# Editing a nanobody against an archaeal GRAM domain-containing protein

An exposed strand offers backbone groups that need precisely placed hydrogen-bond partners, while the side chains around it mix greasy surface with charge. That was the problem posed by this site on a GRAM domain-containing protein from a Thermoplasmata archaeon, where a strand near the N terminus lies beside a helix and several loops.

Target sequence: MDEFVLWEGKANLKMGIVKIAGELTITNKKLSFKSLSKEIEIKMRDIIRVEIVKKIIKRIKIETANQQYLFFVPRPENVFSLIKNFAGKKEGL

Starting nanobody: QVQLQESGGGLVQAGGSLRLSCAASGRTSSIYAMGWFRQAPGKEREFVAAIDWSDGRTYDADSVKGRFAISRDNAKNTVYLQMNSLKPEDTAVYYCAALLSFRYGGQLETLIYWGQGTQVTVSS

Predicted structure:
């Protein structure tokens, strides 16, 4: 039992020029985005970088080794802080 | 609104044990979890362990699983971290955290309140 919920809410995922509306759940282990057409899971350990992208509407950019994701969420600074505190802890020095 | 007081850090030999304590005071009714994070020099703060305040379920980072045990005393609003089989890589400042949840119109959001930190040093 290694997982607890930090955040739940509506979110939009940007795919090219299209935004897909869905539900985002953030736990200590992962982000899970579910919509009618998409299910995406992003493990916290796979996140290399998280940042707020400040354009007309702020969005959260999440980078993994293979992909980037752009999420629109309410109060993005809080979401960013939650992800930052649990994302990517690589072993080794 | 929430104050956290940590204690129990110190210097310990590798293979040894320490027990950290953290007491919460103030407006504690919204706390849904308490836990521990740690930060080693030059590294980002990382999650260690947490305990759900309603049902007592525990959550551990992979790096400490089987070695650290989190527990609570609800009457005192206090969380404990029993650290066993300590390794030099466990050396860090350990921060207590209180996780407060807010539900609003189908949204769940968490705010984290932090303690001042307590140093744990594990010598080889």
């Amino acid at each position: 039992m290694d997982e607890f919920v930090l955040w739940e809410g509506k979110a939009n995922l940007k795919m090219g020029i299209v935004k897909i509306a869905g539900e985002l759940t953030i736990t200590n282990k992962k982000l899970s985005f579910k919509s009618l057409s998409k299910e995406i899971e992003i493990k916290m350990r796979d996140i290399i970088r998280v940042e707020i992208v400040k354009k007309i509407i702020k969005r959260i950019k999440i980078e993994t080794a293979n992909q980037q994701y752009l999420f629109f969420v309410p109060r993005p600074e809080n979401v960013f802080s939650l992800i930052k505190n649990f994302a990517g802890k690589k072993e080794g020095l | 609104q929430v104050q956290l007081q940590e204690s129990g850090g110190g210097l310990v030999q590798a293979g040894g044990s320490l027990r950290l304590s953290c007491a919460a005071s103030g407006r504690t009714s919204s706390i849904y979890a308490m836990g521990w994070f740690r930060q080693a020099p030059g590294k980002e703060r990382e999650f260690v362990a947490a305990i759900d305040w309603s049902d007592g379920r525990t959550y551990d980072a992979d790096s400490v699983k089987g070695r650290f045990a989190i527990s609570r005393d609800n009457a005192k609003n206090t969380v404990y971290l029993q650290m066993n089989s300590l390794k030099p890589e466990d050396t860090a400042v350990y921060y207590c955290a209180a996780l407060l949840s807010f539900r609003y119109g189908g949204q769940l959001e968490t705010l984290i309140y932090w303690g001042q930190g307590t140093q744990v040093t594990v010598s080889s």

All structures and outcomes here were computed, and none was tested by experiment. Numbering runs sequentially along each chain and follows no antibody scheme. Each round edited the template, meaning the best design so far.

## Round 1: E109T/T110S

After E109T/T110S, the binder was predicted to hold the target far more loosely than the template did. In the binder's CDR3, Glu109 had lain against target Trp7 and formed a salt bridge with target Arg75. Binder Thr110 had hydrogen-bonded to the backbone of target Leu6 through both its own backbone and its hydroxyl, while also contacting target Asn78 and Leu82.

The variant had no reliable pose. Losing either the charge or the threonine methyl could have been responsible, and neither edit was kept.

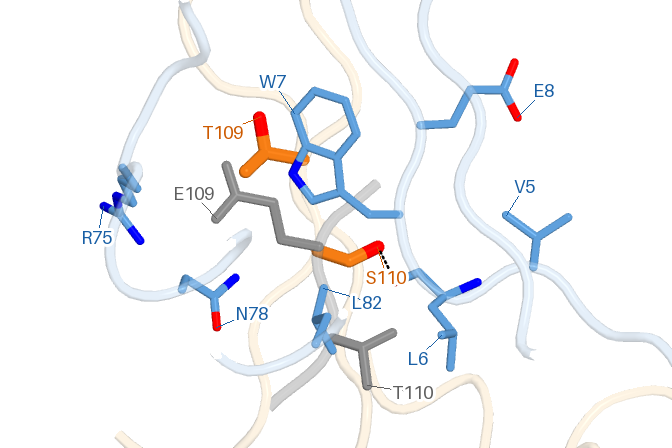
E109T/T110S near target Leu6, Trp7, Arg75 and Leu82, with old side chains gray, new ones orange and target residues blue. Throughout, dashed lines are the polar contacts of just the one model drawn; the text counts only contacts that most of the models share.

## Round 2: L108P/T110I

The prediction for L108P/T110I was that binding went sharply down. Binder Leu108 had touched target Val5 and paired backbone to backbone with target Glu8. Proline lacks an amide hydrogen and isoleucine lacks a hydroxyl, so both edits plausibly disturbed the bonding along the target strand. No convincing complex emerged, and the template stood.

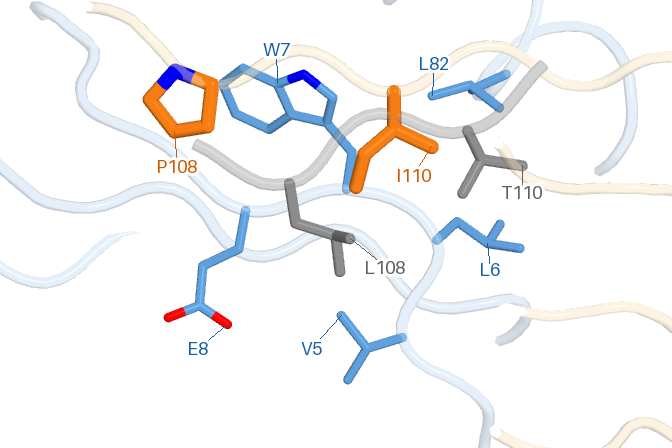
L108P/T110I beside target Val5, Leu6, Glu8 and Leu82.

## Round 3: Y59L/R103A

Y59L/R103A greatly destabilized the modelled complex. Tyr59, in the binder's CDR2, had rested on target Asp2, Glu3 and Phe4, whereas Arg103 in CDR3 had only grazed target Glu8. Leucine may have been a poor replacement for a flat ring, but the variant could not be placed with confidence and the two effects could not be separated. Both edits were dropped.

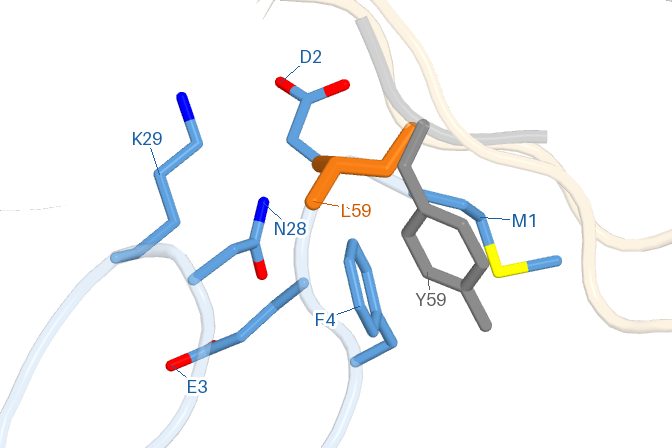
Y59L laid onto the earlier design's pose, near target Asp2, Glu3 and Phe4.

## Round 4: Y32F/Q107F

The Y32F/Q107F form was predicted to perform better against the target than the template. In the binder's CDR1, Tyr32 had hydrogen-bonded to the backbone of target Val5, and Phe32 leaned on target Phe4 instead. In CDR3, Gln107 had bonded to the backbone of target Lys10, whereas Phe107 covered target Trp7, Gly9 and Pro74. Binder Arg103 also gained a salt bridge with target Glu8.

Each edit traded a hydrogen bond for nonpolar packing, which may explain the gain, though neither was tested alone. The pair was carried forward.

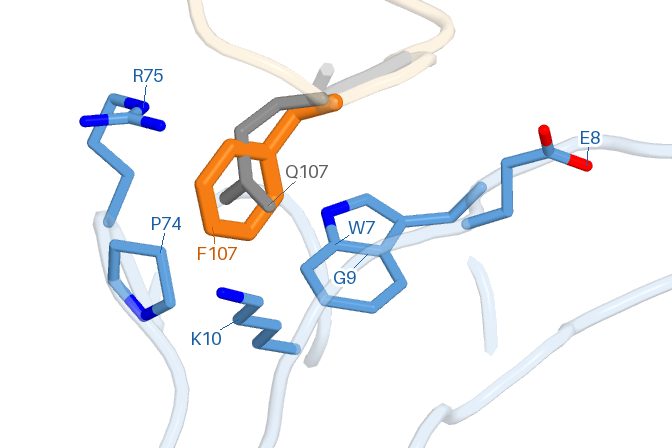
Q107F among target Trp7, Gly9, Lys10 and Pro74.

## Round 5: Y104G/F107E

The Y104G/F107E form gripped the target less tightly in the prediction. Binder Tyr104 had packed against and hydrogen-bonded to target Arg75, and glycine made no lasting contact there. Binder Glu107 still touched target Pro74 and formed a salt bridge with Arg75, but no longer covered Trp7 or Gly9.

Apparently neither that bridge nor a new hydrogen bond from binder Glu109 to target Asn78 made up for the missing rings. The template was unchanged.

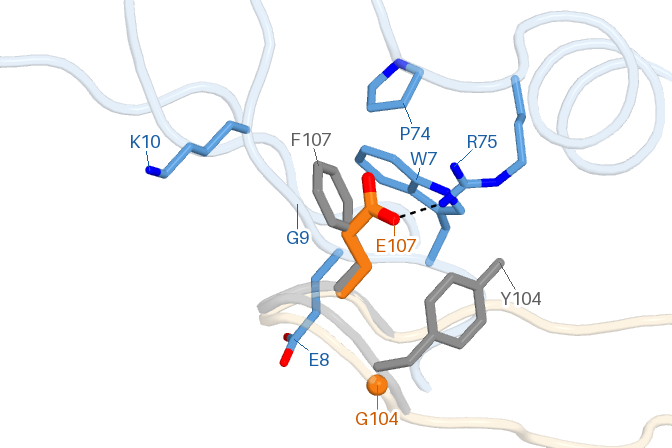
Y104G/F107E near target Trp7, Pro74 and Arg75.

## Round 6: F32Y/L108V

With F32Y/L108V applied, contact with the target was expected to weaken greatly. Binder Phe32 had touched target Phe4, and binder Leu108 had paired with target Glu8, but the variant found no dependable pose. Because Tyr32 had been tolerated in the starting nanobody, valine was the likelier cause, perhaps through its shorter reach and branching next to the backbone. The edits were discarded.

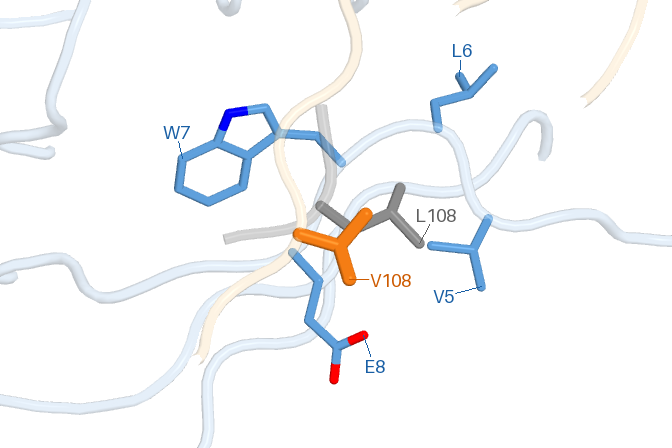
L108V alongside target Val5, Leu6, Trp7 and Glu8.

## Round 7: R57G/R103H

After R57G/R103H, the binder's computed hold was far looser than the template's. Binder Arg57, in CDR2, had only brushed target Met1 and Asp2, while binder Arg103 had formed the salt bridge with target Glu8. Histidine, shorter and mostly neutral, would struggle to keep that bridge, and glycine may have loosened CDR2. No trustworthy pose was available to settle the matter, and the template stayed.

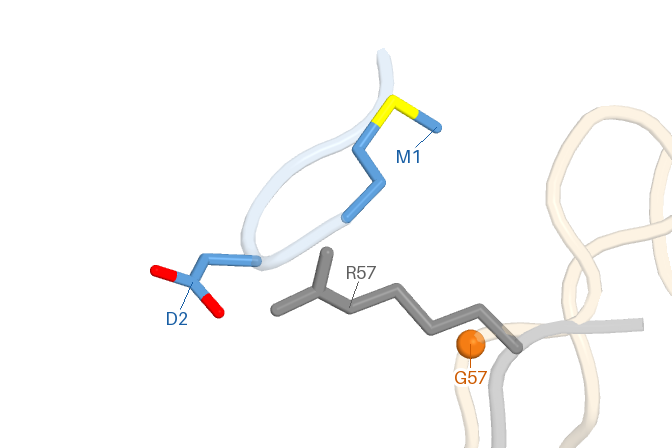
R57G near target Met1 and Asp2.

## Round 8: F107Y/L111T

For F107Y/L111T, predicted binding was up. Binder Tyr107 kept the ring's contacts with target Trp7, Gly9 and Pro74, and also reached Lys10, hydrogen-bonding to its backbone. Binder position 111 only skimmed target Asn78, whether as leucine or threonine, and binder Tyr104 lost its hydrogen bond to target Arg75.

The contacts pointed toward the new tyrosine, although an indirect contribution from the threonine could not be excluded. Both edits entered the template.

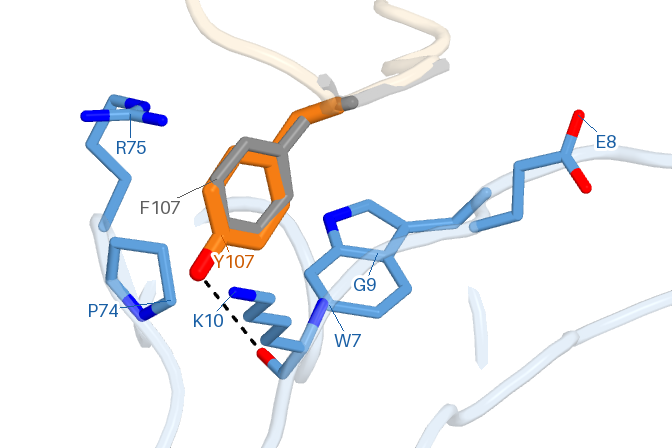
F107Y with target Trp7, Gly9, Lys10 and Pro74.

## Round 9: Y104D/T110Q

Y104D/T110Q strongly destabilized the predicted complex. Binder Tyr104 had still rested on target Arg75, and binder Thr110 had sat against target Leu6 and Leu82. Glutamine carries its polar group farther out than threonine does, so it probably could not reproduce the close bond to the strand. Loss of the ring may also have mattered. The pose became uncertain, and neither edit was retained.

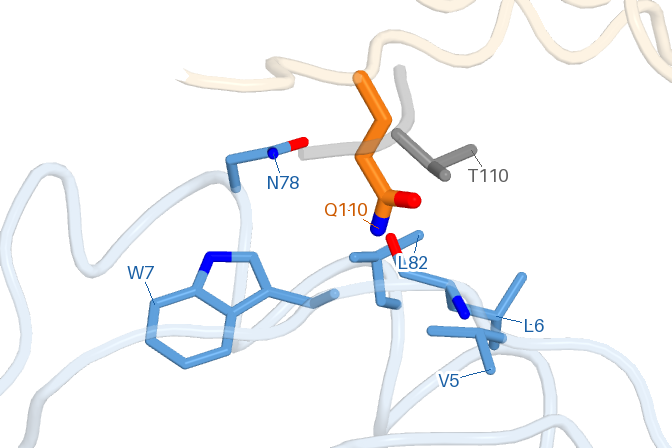
T110Q laid onto the earlier design's pose, near target Leu6, Asn78 and Leu82.

## Round 10: Y107G/I112L

The Y107G/I112L form was computed to perform far worse than the template. Glycine removed the binder ring that had spanned target Trp7, Gly9, Lys10 and Pro74, and probably made CDR3 more flexible. The milder edit reshaped binder Ile112, which had met Leu82 and Asn85 on the target helix. With no credible pose, the blame could not be divided, and the template stood.

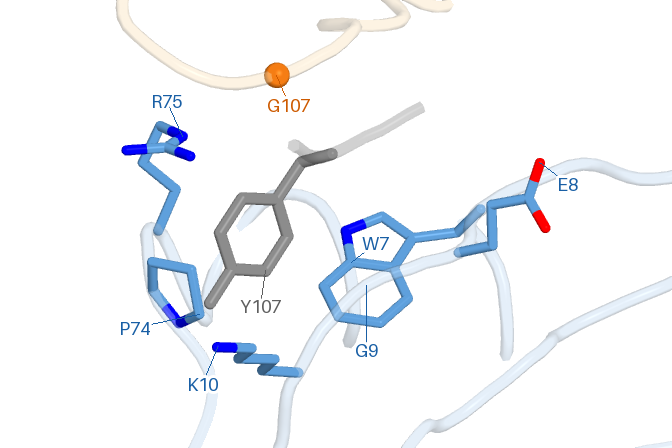
Y107G laid onto the earlier design's pose, beside target Trp7, Gly9, Lys10 and Pro74.

## Round 11: F32Y/L108F

The F32Y/L108F form was predicted to grip the target more tightly. Binder Phe108 preserved the packing on target Val5 and Glu8 and the backbone bond with Glu8, and extended to Leu6. Binder Tyr32 exchanged its contact with target Phe4 for its original bond to the Val5 backbone. Binder Tyr107 lost its hydrogen bond to target Lys10, so that bond appeared dispensable.

Round 6 had also included F32Y, so the contrast suggested that phenylalanine suited binder position 108 much better than valine, although the templates differed. Both edits were carried forward.

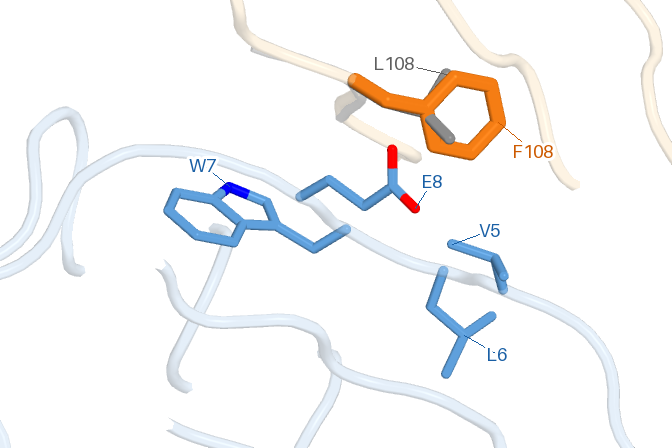
L108F alongside target Val5, Leu6, Trp7 and Glu8.

## Round 12: F108D/E109D

When F108D/E109D was applied, modelled contact with the target weakened severely. Aspartate at binder position 108 replaced a ring with a negative charge where it could repel target Glu8. At binder position 109 the charge survived, but the shorter chain may have fallen short of target Arg75 and Trp7. These remained inferences because no reliable pose was found, and the edits were dropped.

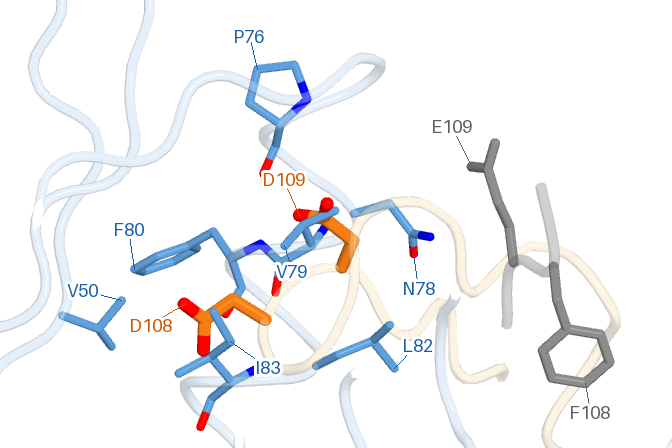
F108D/E109D laid onto the earlier design's pose, with target Pro76, Asn78, Val79 and Leu82.

## Round 13: Y59F/R103F

After Y59F/R103F, the binder was expected to hold on far more loosely than the template did. Binder position 59, which had lain over target Asp2, Glu3 and Phe4, lost only a hydroxyl, while binder position 103 lost the charge that had paired with target Glu8. The latter was the larger chemical change, but the variant had no settled pose and the hydroxyl could not be dismissed. The template was kept.

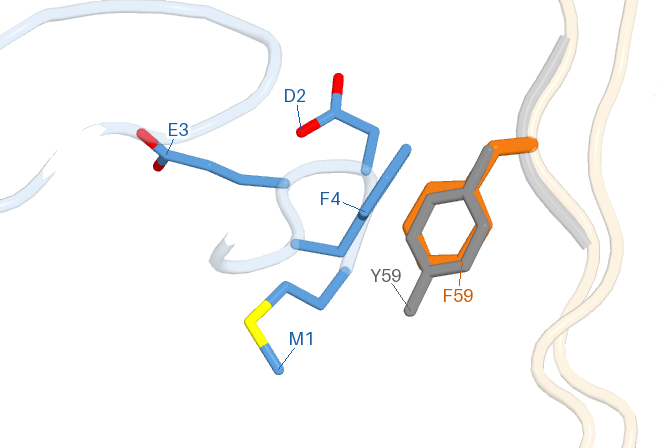
Y59F laid onto the earlier design's pose, near target Met1, Asp2, Glu3 and Phe4.

## Round 14: F108V/T110A

The computed call for F108V/T110A was that binding fell steeply. Valine offered less surface to the target strand than binder Phe108 had, and alanine lacked the hydroxyl that had linked binder Thr110 to target Leu6. Either loss could account for the absence of a well-defined complex. Neither edit was kept.

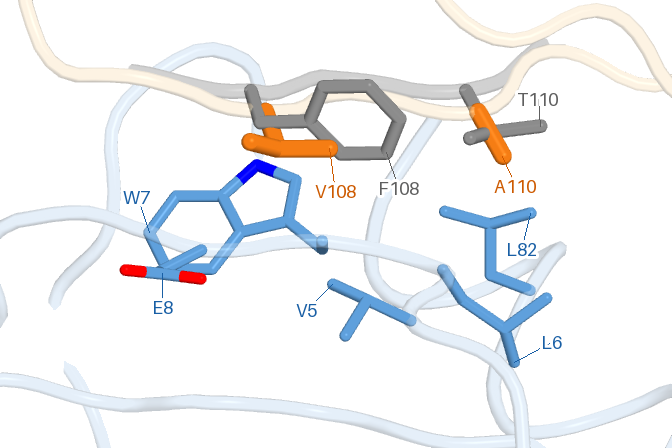
F108V/T110A beside target Val5, Leu6, Glu8 and Leu82.

## Round 15: L99Q/T110G

L99Q/T110G was predicted to destabilize the complex greatly. Leu99, in the binder's CDR3, had made a nonpolar contact with target Phe4, for which glutamine seemed less suited. Glycine removed the whole side chain that had fitted against target Leu6 and Leu82. The binder could not be placed reliably, and the template remained.

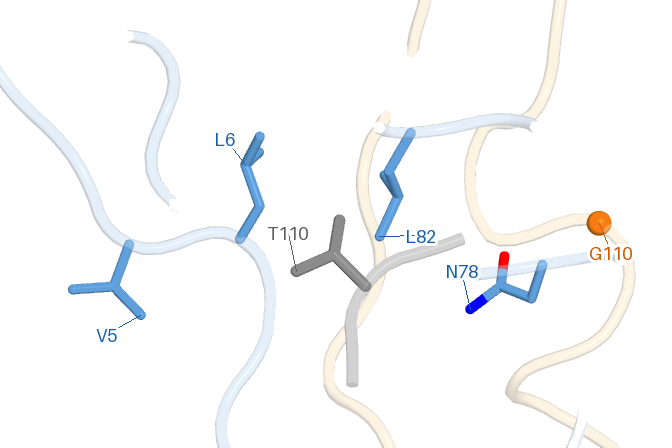
T110G laid onto the earlier design's pose, near target Leu6, Asn78 and Leu82.

## Round 16: Y107E/F108R

Against the target, the Y107E/F108R form performed worse than the template in the prediction. Binder Glu107 kept contact with target Trp7, Gly9 and Pro74 and bridged to Arg75, but let go of Lys10. Binder Arg108 retained the backbone pairing with target Glu8 and bonded to the Val5 backbone, giving up the ring's packing on Val5 and Leu6.

Binder Tyr104 and Glu109 gained contacts around target Arg75 and Asn78, while binder Arg103 lost its salt bridge. As in round 5, new polar contacts seemed unable to replace aromatic packing, and the edits were not kept.

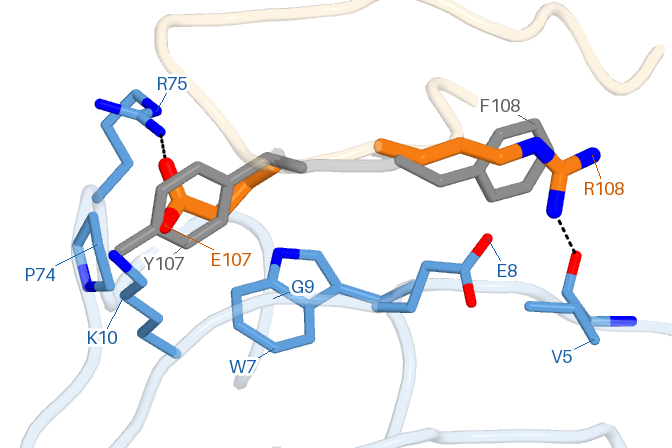
Y107E/F108R among target Val5, Trp7, Glu8, Pro74 and Arg75.

## The resulting design: Q107Y/L108F/L111T

The best design came from round 11. It was predicted to bind far better than the starting nanobody, with a confidently modelled interface.

Final sequence: QVQLQESGGGLVQAGGSLRLSCAASGRTSSIYAMGWFRQAPGKEREFVAAIDWSDGRTYDADSVKGRFAISRDNAKNTVYLQMNSLKPEDTAVYYCAALLSFRYGGYFETTIYWGQGTQVTVSS

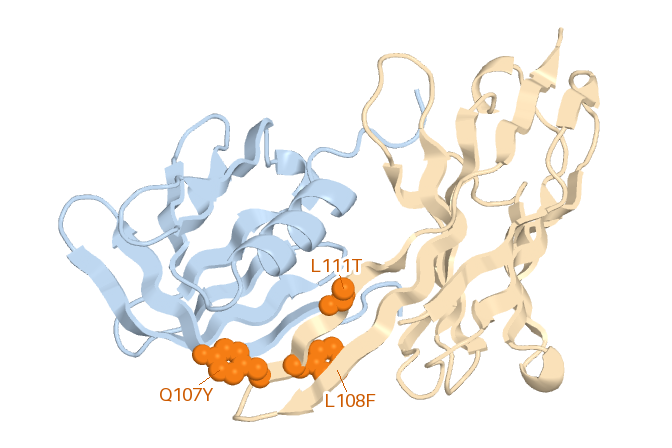
The whole final complex, with the target pale blue, the binder pale orange and the Q107Y/L108F/L111T side chains as orange spheres.

## What this target wants

The predictions favored a CDR3 that paired with the target strand through the backbone of binder positions 108 and 110. Aromatic rings fared best at 107 and 108, with tyrosine over target Trp7, Gly9, Lys10 and Pro74, and phenylalanine along Val5, Leu6 and Glu8. Binder Thr110 supplied both a hydroxyl and compact packing, and every variant that replaced it fared far worse.

Around this core, the favored design kept binder Arg103 opposite target Glu8, binder Glu109 and Tyr104 at target Arg75, and binder Tyr59 and Leu99 on target Phe4. Binder Phe37, Phe47, Ile112 and Trp114 covered the target helix, and binder position 32 accepted tyrosine or phenylalanine.

Because edits always came in pairs, each single-position preference is an inference. With that limit, the predictions argued against replacing binder Thr110 or Arg103, against glycine or glutamate at 107, and against proline, valine or a charged residue at 108. They also disfavored giving up aromatic packing for an extra salt bridge.